# Tuning a nanobody against a nematode protein-disulfide reductase

The target is a protein-disulfide reductase from Rhabditida, an order of nematodes, and the sequence may represent just one domain. The binder is a nanobody of 125 residues.

Target sequence: MSELLAGVKLMDQDLEPVDPEVLKGKVVGLYFSAGWCPPCRQFTPKLKRFYEEIKKTHPEFEVIFVSRDKESQDLNEYFAEHMGSWLAIPFGEPKIQELLAQYEVKTIPSMRIIKPNGDVVVQDARTEIQEKGSDPEALWEEWLAFYE

Starting nanobody: QVQLQESGGGLVQAGGSLRLSCAASGRTSELRAMGWFRQAPGKEREFVAAISLIYDYTKYVDSVKGRFTISRDNSKNTVYLEMNSLKPEDTAVYYCGAAKRLRPKEITEDQINYWGQGTQVTVSS

This is the structural model for those sequences.
Amino acid sequence: MSELLAGVKLMDQDLEPVDPEVLKGKVVGLYFSAGWCPPCRQFTPKLKRFYEEIKKTHPEFEVIFVSRDKESQDLNEYFAEHMGSWLAIPFGEPKIQELLAQYEVKTIPSMRIIKPNGDVVVQDARTEIQEKGSDPEALWEEWLAFYE
Amino acid sequence: QVQLQESGGGLVQAGGSLRLSCAASGRTSELRAMGWFRQAPGKEREFVAAISLIYDYTKYVDSVKGRFTISRDNSKNTVYLEMNSLKPEDTAVYYCGAAKRLRPKEITEDQINYWGQGTQVTVSS
Repeated sequence: MSELLAGVKLMDQDLEPVDPEVLKGKVVGLYFSAGWCPPCRQFTPKLKRFYEEIKKTHPEFEVIFVSRDKESQDLNEYFAEHMGSWLAIPFGEPKIQELLAQYEVKTIPSMRIIKPNGDVVVQDARTEIQEKGSDPEALWEEWLAFYE
Repeated sequence: QVQLQESGGGLVQAGGSLRLSCAASGRTSELRAMGWFRQAPGKEREFVAAISLIYDYTKYVDSVKGRFTISRDNSKNTVYLEMNSLKPEDTAVYYCGAAKRLRPKEITEDQINYWGQGTQVTVSS
């Protein structure tokens, strides 16, 4: 797990707290999204399908929802009712703004794939999943074959 | 190990308001959610509203959205249902429920670990 995510507060889709130690050794997709965003609502089901297929063979893959929702209820509702069985940073956590700034996120939906050390593997995973996500294993191998 | 006591039911004219309360006692630290179900005569018990005890999250059945508000008072282990603009079809026995686990995608009776005895709400025309 990267130092960038050390000690981060997390919750699962049942709104239960999750120990950030579960991220150790994981390849993490940072998913920048919001419930008010129509393109996000269209993309989220595609990401969910990709995630479910990849987790079958690559349990080291994890997704963290980094919300741009403006109210706690909106974040929790979008995450718990419309997303996959991944993780989210709770509303109001300073880590949300830190990650938006760190990765220079300008638009949503946006997704980065990062190594355990925090380096970016895939800059625009949203587009890659949208265009190539119908063959999830091939796309995964493409992502990781590019580096060591 | 958890007991639930409802109060606040009664008879009210259409368009009126009522506030239901549900006080939890016992081993309440294990609870994650509380909520309300209702059962009209001759019908199955149906979900009305739920609130997370951990995060800011509420959910309502569509027929009560905008009219009912669920809230909580953590210092008293109590949840409330403010019912406004009541209609005759809101007539039912209202049951408080408490759950050790919230599953927001689909809230059903089988998630409820503890039930109150129910309180009658009657809305006259």

The target's site combines an acidic loop running from M11 to P17, another loop residue, P90, and the helical residues S72, Q73, N76, E77, A80 and E81. Numbering is sequential along each chain rather than by an antibody scheme, and all substitutions were in the nanobody. The structures and binding effects described here were computed, so none should be taken as an experimental result.

## Round 1: D56I + R101S

In the starting design, D56 of CDR2 lay against target S72 and hydrogen-bonded to N76 through its backbone. R101 of CDR3 formed salt bridges with target D12, D14 and E16.

Predicted affinity decreased sharply, and the model could not place the nanobody reliably. Serine cannot pair with carboxylates as arginine does, a plausible cause, although D56I may have contributed. The starting design remained the current lead.

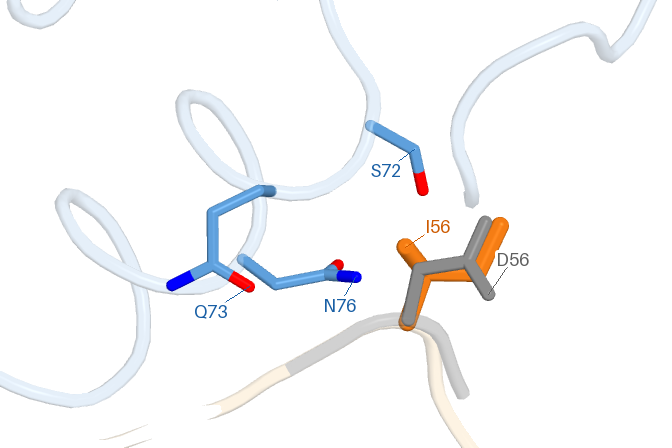
D56I laid onto the starting pose near target S72, Q73 and N76, with the old side chain gray, the new one orange and target residues blue. Dashes in these pictures mark polar contacts in a single prediction; the text follows the consensus of the predictions, so the two can differ.

## Round 2: K105R + D110E

Both positions are in CDR3. K105 touched target A80 and E81 and hydrogen-bonded to the M83 backbone, close to the like charge of target K48. D110 had no lasting contact.

Predicted affinity increased, making this variant the current lead. R105 kept the M83 bond and E81 contact and reached Q13, though it was still near K48. Arginine's broader tip may suit this polar surface, but E110, while making no persistent contact, could also have mattered.

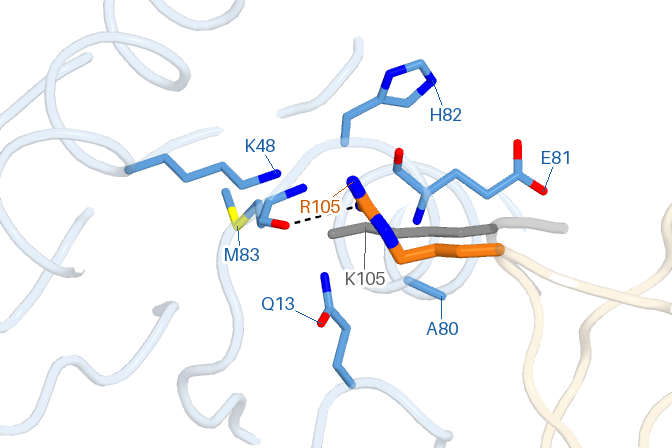
K105R with target Q13, K48, A80, E81 and M83.

## Round 3: Y55F + R101L

Y55 of CDR2 rested on a hydrophobic patch formed by target M11, L15 and P90. In the current lead, R101 only grazed D14 and E16.

The result was a large decrease in predicted affinity, with no dependable binding pose, and the pair was dropped. Leucine offers the acidic loop no positive charge, while phenylalanine lacks tyrosine's hydroxyl. Either loss could be responsible.

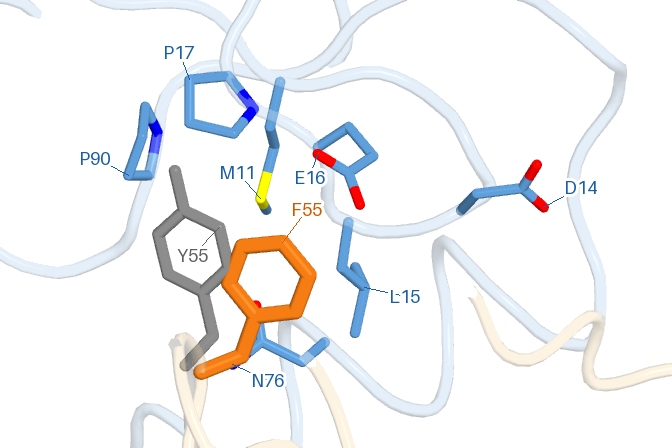
Y55F laid onto the lead's pose among target M11, L15, P17 and P90.

## Round 4: K100L + I112Y

Within CDR3, K100 brushed target E16, and I112 made no consistent contact.

Predicted affinity increased, and both substitutions were carried forward. L100 still only skimmed E16 and Y112 did not engage the target, but the nanobody's L102 now leaned on target L15. A shift in CDR3 shape might explain this, though the substituted residues' own contacts do not.

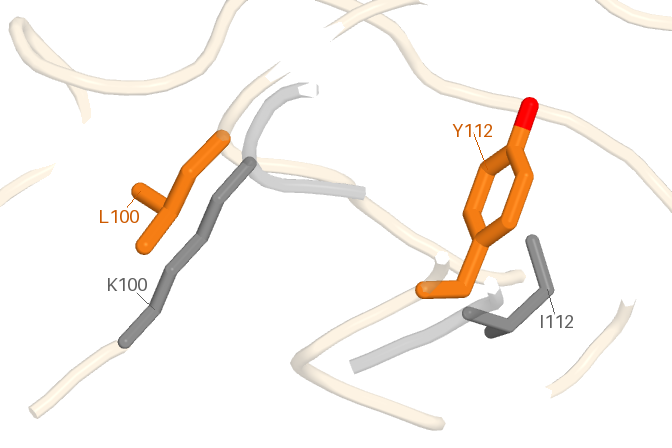
K100L + I112Y, with no target residue near enough to be drawn.

## Round 5: L102K + R105Y

L102 lay against target L15. R105 touched Q13 and, in this lead, hydrogen-bonded to the backbone of A80.

This pair decreased predicted affinity greatly and left the pose uncertain, so the current lead stood. Lysine probably made a poor partner for the hydrophobic L15, and tyrosine removed a positive charge beside the acidic loop. Their effects could not be separated.

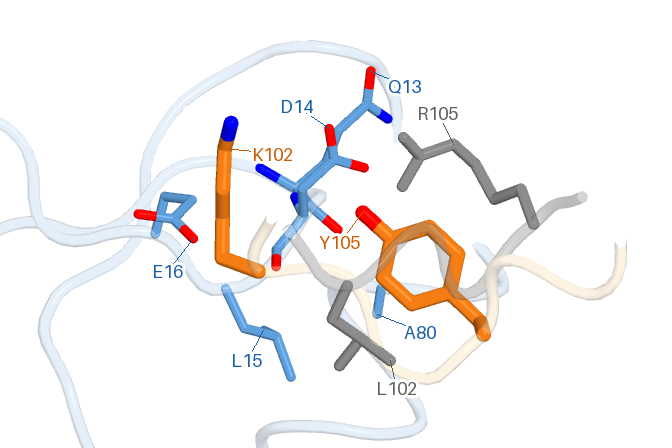
L102K + R105Y laid onto the lead's pose near target Q13, D14, L15 and A80.

## Round 6: D56R + R101T

D56 still met target S72 and bonded to N76 through its backbone. R101 formed salt bridges with D12 and D14 and touched E16.

A steep decrease in predicted affinity followed, without a trustworthy pose, and neither substitution was kept. The net charge became more positive, so positive charge alone evidently did not suffice for this acidic site. Its placement at 101 may be what counts.

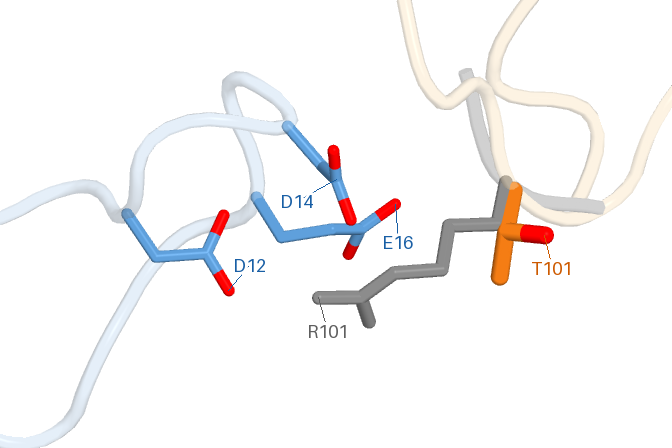
R101T laid onto the lead's pose beside target D12, D14 and E16.

## Round 7: R32Y + K59R

R32 of CDR1 lay against target E16 in a salt bridge. K59 of CDR2 had only a glancing contact with E81.

Predicted affinity decreased heavily, no reliable complex emerged, and the current lead was unchanged. Because K59R preserved charge at a marginal contact, the likelier cause was R32Y, which removed a charged partner for E16.

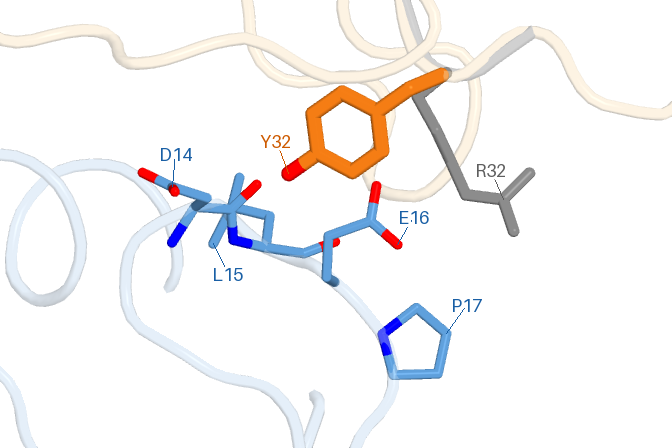
R32Y laid onto the lead's pose near target D14, L15, E16 and P17.

## Round 8: T58V + Q111T

T58 of CDR2 hydrogen-bonded to target Q73 through its backbone. Q111 of CDR3 had no stable contact.

Here predicted affinity increased, and the variant became the current lead. V58 kept the bond, which needs no side-chain hydroxyl, while T111 stayed out of the interface. Nanobody K59 settled against target E81, but Y57 lost a backbone hydrogen bond to Q73 and R103 lost its salt bridge with D14. These mixed changes do not clearly explain the gain.

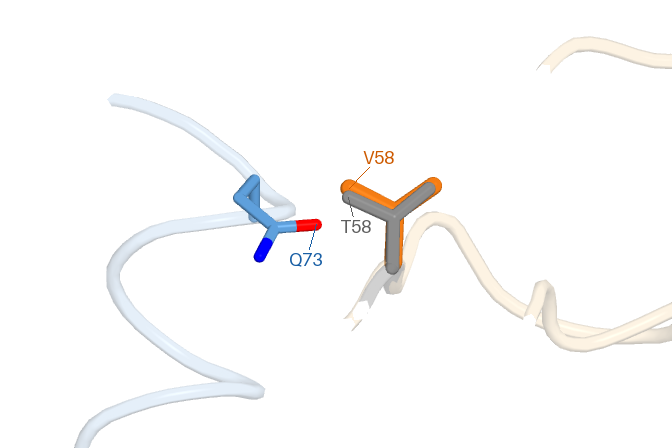
T58V beside target Q73.

## Round 9: Y57K + R101S

Y57 of CDR2 spanned target L15, N76, E77 and E81, with a hydrogen bond to E81. R101 was paired with D12 and D14.

Predicted affinity showed a large decrease, the pose was unresolved, and the variant was set aside. Lysine might seem suited to nearby glutamates, but it lacks the broad ring that linked the target's loop and helix. Losing R101 could equally account for the result.

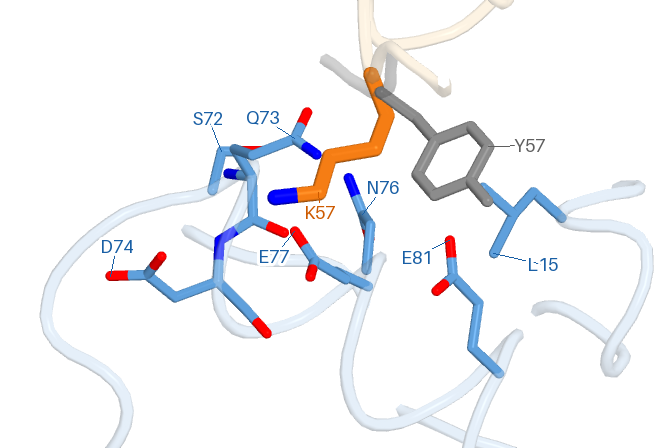
Y57K laid onto the lead's pose near target L15, N76, E77 and E81.

## Round 10: I54L + D56Y

In CDR2, I54 touched target P17, while D56 contacted S72 and made its backbone bond to N76.

The pair increased predicted affinity and entered the current lead. L54 stayed on P17, and Y56 kept the N76 bond while lying against Q73 instead of S72. Replacing a negative charge with an aromatic ring may suit this acidic target, although leucine could also have fitted P17 better.

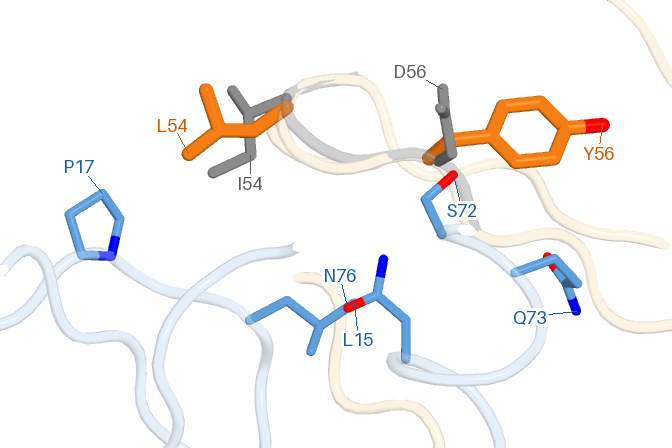
I54L + D56Y with target L15, P17, S72, Q73 and N76.

## Round 11: Y55R + Y57D

Y55 covered target M11, L15 and P90. Y57 reached from L15 to N76, E77 and E81.

Predicted affinity decreased drastically, with no credible pose, and both tyrosines were retained. The variant would put a charge on the hydrophobic patch and a carboxylate beside the target's glutamates, both probably unfavorable.

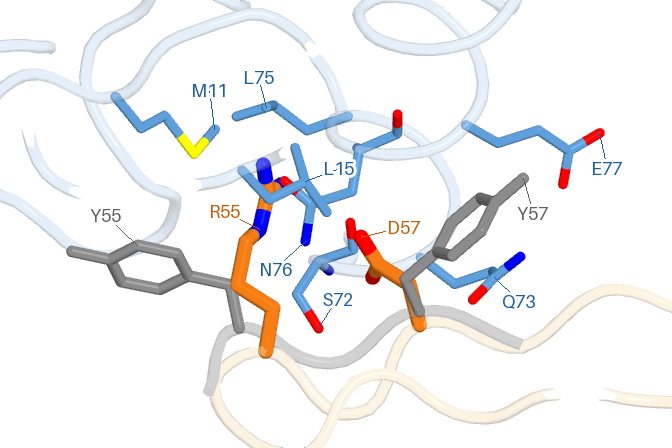
Y55R + Y57D laid onto the lead's pose near target M11, L15, N76 and E77.

## Round 12: Y55L + L102Y

Y55 and L102 both touched target L15, with Y55 also reaching M11 and P90.

The decrease in predicted affinity was large, so the current lead stayed. L55 held M11 and L15 but lost P90, and Y102 remained on L15. Nanobody L54 left P17 and R101 no longer lay against E16. New contacts, including a salt bridge from K59 to target E81, apparently did not compensate. Leucine may be too small for the patch, or tyrosine too bulky at 102.

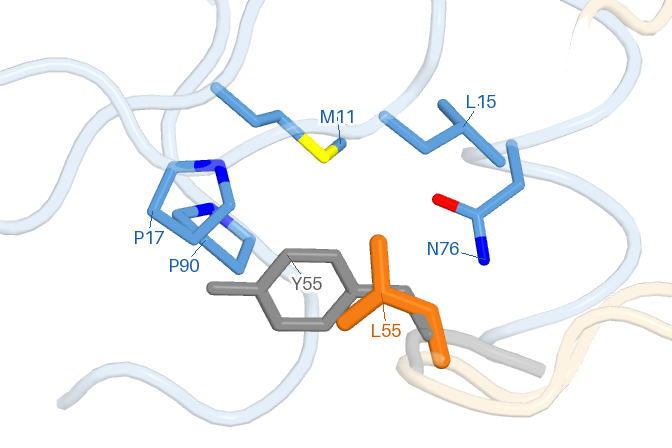
Y55L with target M11, L15, P17 and P90.

## Round 13: R32I + Y55F

R32 formed its salt bridge with target E16, and Y55 sat on M11, L15 and P90.

Predicted affinity decreased by a wide margin, and the pair was discarded. F55 preserved the hydrophobic contacts and added E16, whereas I32 made no lasting contact. R101 gained a salt bridge with E16 but lost the one with D12, and L54 left P17. This points toward the loss of R32, without excluding a role for the Y55 hydroxyl.

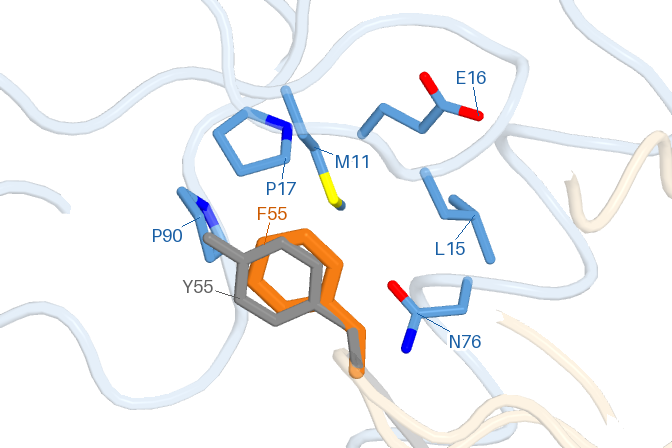
Y55F with target M11, L15, E16, P17 and P90.

## Round 14: Y56H + P104Y

Y56 lay against target Q73, its backbone bonded to N76. P104 of CDR3 nestled against D14 and A80.

With these substitutions, predicted affinity decreased sharply and the model found no convincing pose. The current lead was kept. Tyrosine at 104 may have crowded the target or loosened a turn held by proline, and Y56H may have added to the cost.

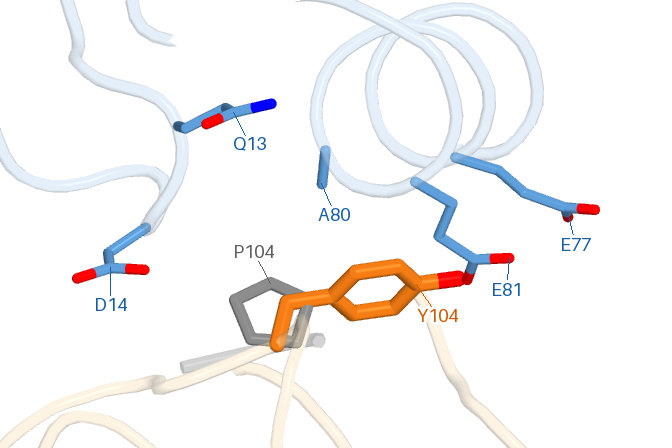
P104Y laid onto the lead's pose near target D14, A80 and E81.

## Round 15: Y56H + R105K

Y56 contacted target Q73 and N76. R105 now hydrogen-bonded to Q13 and the A80 backbone and formed a salt bridge with D14.

Predicted affinity decreased, though less severely, and the variant was not adopted. H56 kept the N76 bond but touched S72 rather than Q73. K105 returned to E81 and the M83 backbone, near the like-charged K48, giving up arginine's bonds. Either change could explain the decrease. Since a pose survived here with H56, P104Y was the likelier disruptor in round 14.

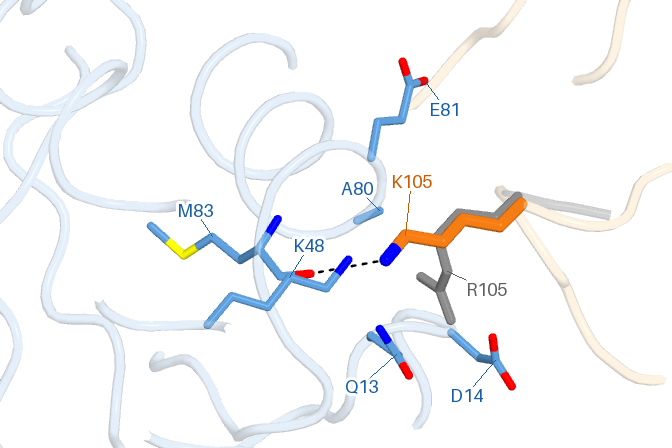
R105K with target Q13, D14, K48, A80, E81 and M83.

## The resulting design

The best design came from round 10 and carried I54L + D56Y + T58V + K100L + K105R + D110E + Q111T + I112Y. Its predicted affinity was far higher than that of the start, and its interface was modelled with confidence.

Final nanobody: QVQLQESGGGLVQAGGSLRLSCAASGRTSELRAMGWFRQAPGKEREFVAAISLLYYYVKYVDSVKGRFTISRDNSKNTVYLEMNSLKPEDTAVYYCGAALRLRPREITEETYNYWGQGTQVTVSS

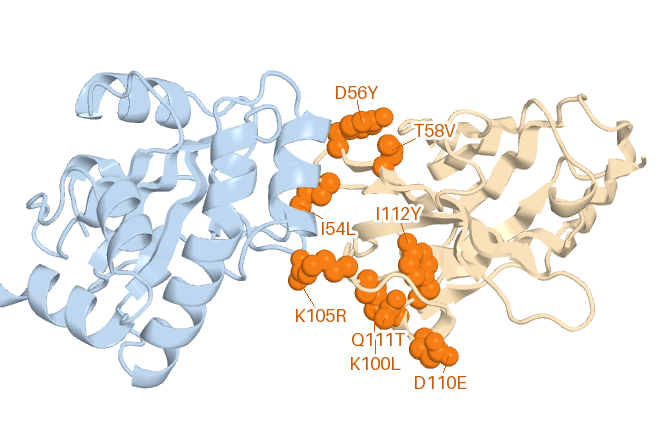
The whole final complex, with the target pale blue, the nanobody pale orange and side chains that differ from the start as orange spheres.

## What this target wants from a binder

Because substitutions came in pairs, individual preferences remain inferences. Along the target's acidic loop, the predictions favor arginines: nanobody R32 at E16, R101 at D12 and D14, and R105 linking Q13 and D14 to A80.

They also favor tyrosine at 55 over target M11, L15 and P90, and at 57 across L15 and the helix, with leucines at 54 and 102 against P17 and L15. The compact P104 fits against D14 and A80. Positions 56 and 58 bond to N76 and Q73 through their backbones, which seems to leave some side-chain freedom, with tyrosine and valine in the best design.

The predictions argue against uncharged residues at 32 or 101, charged ones at 55, 57 or 102, and a bulky ring at 104.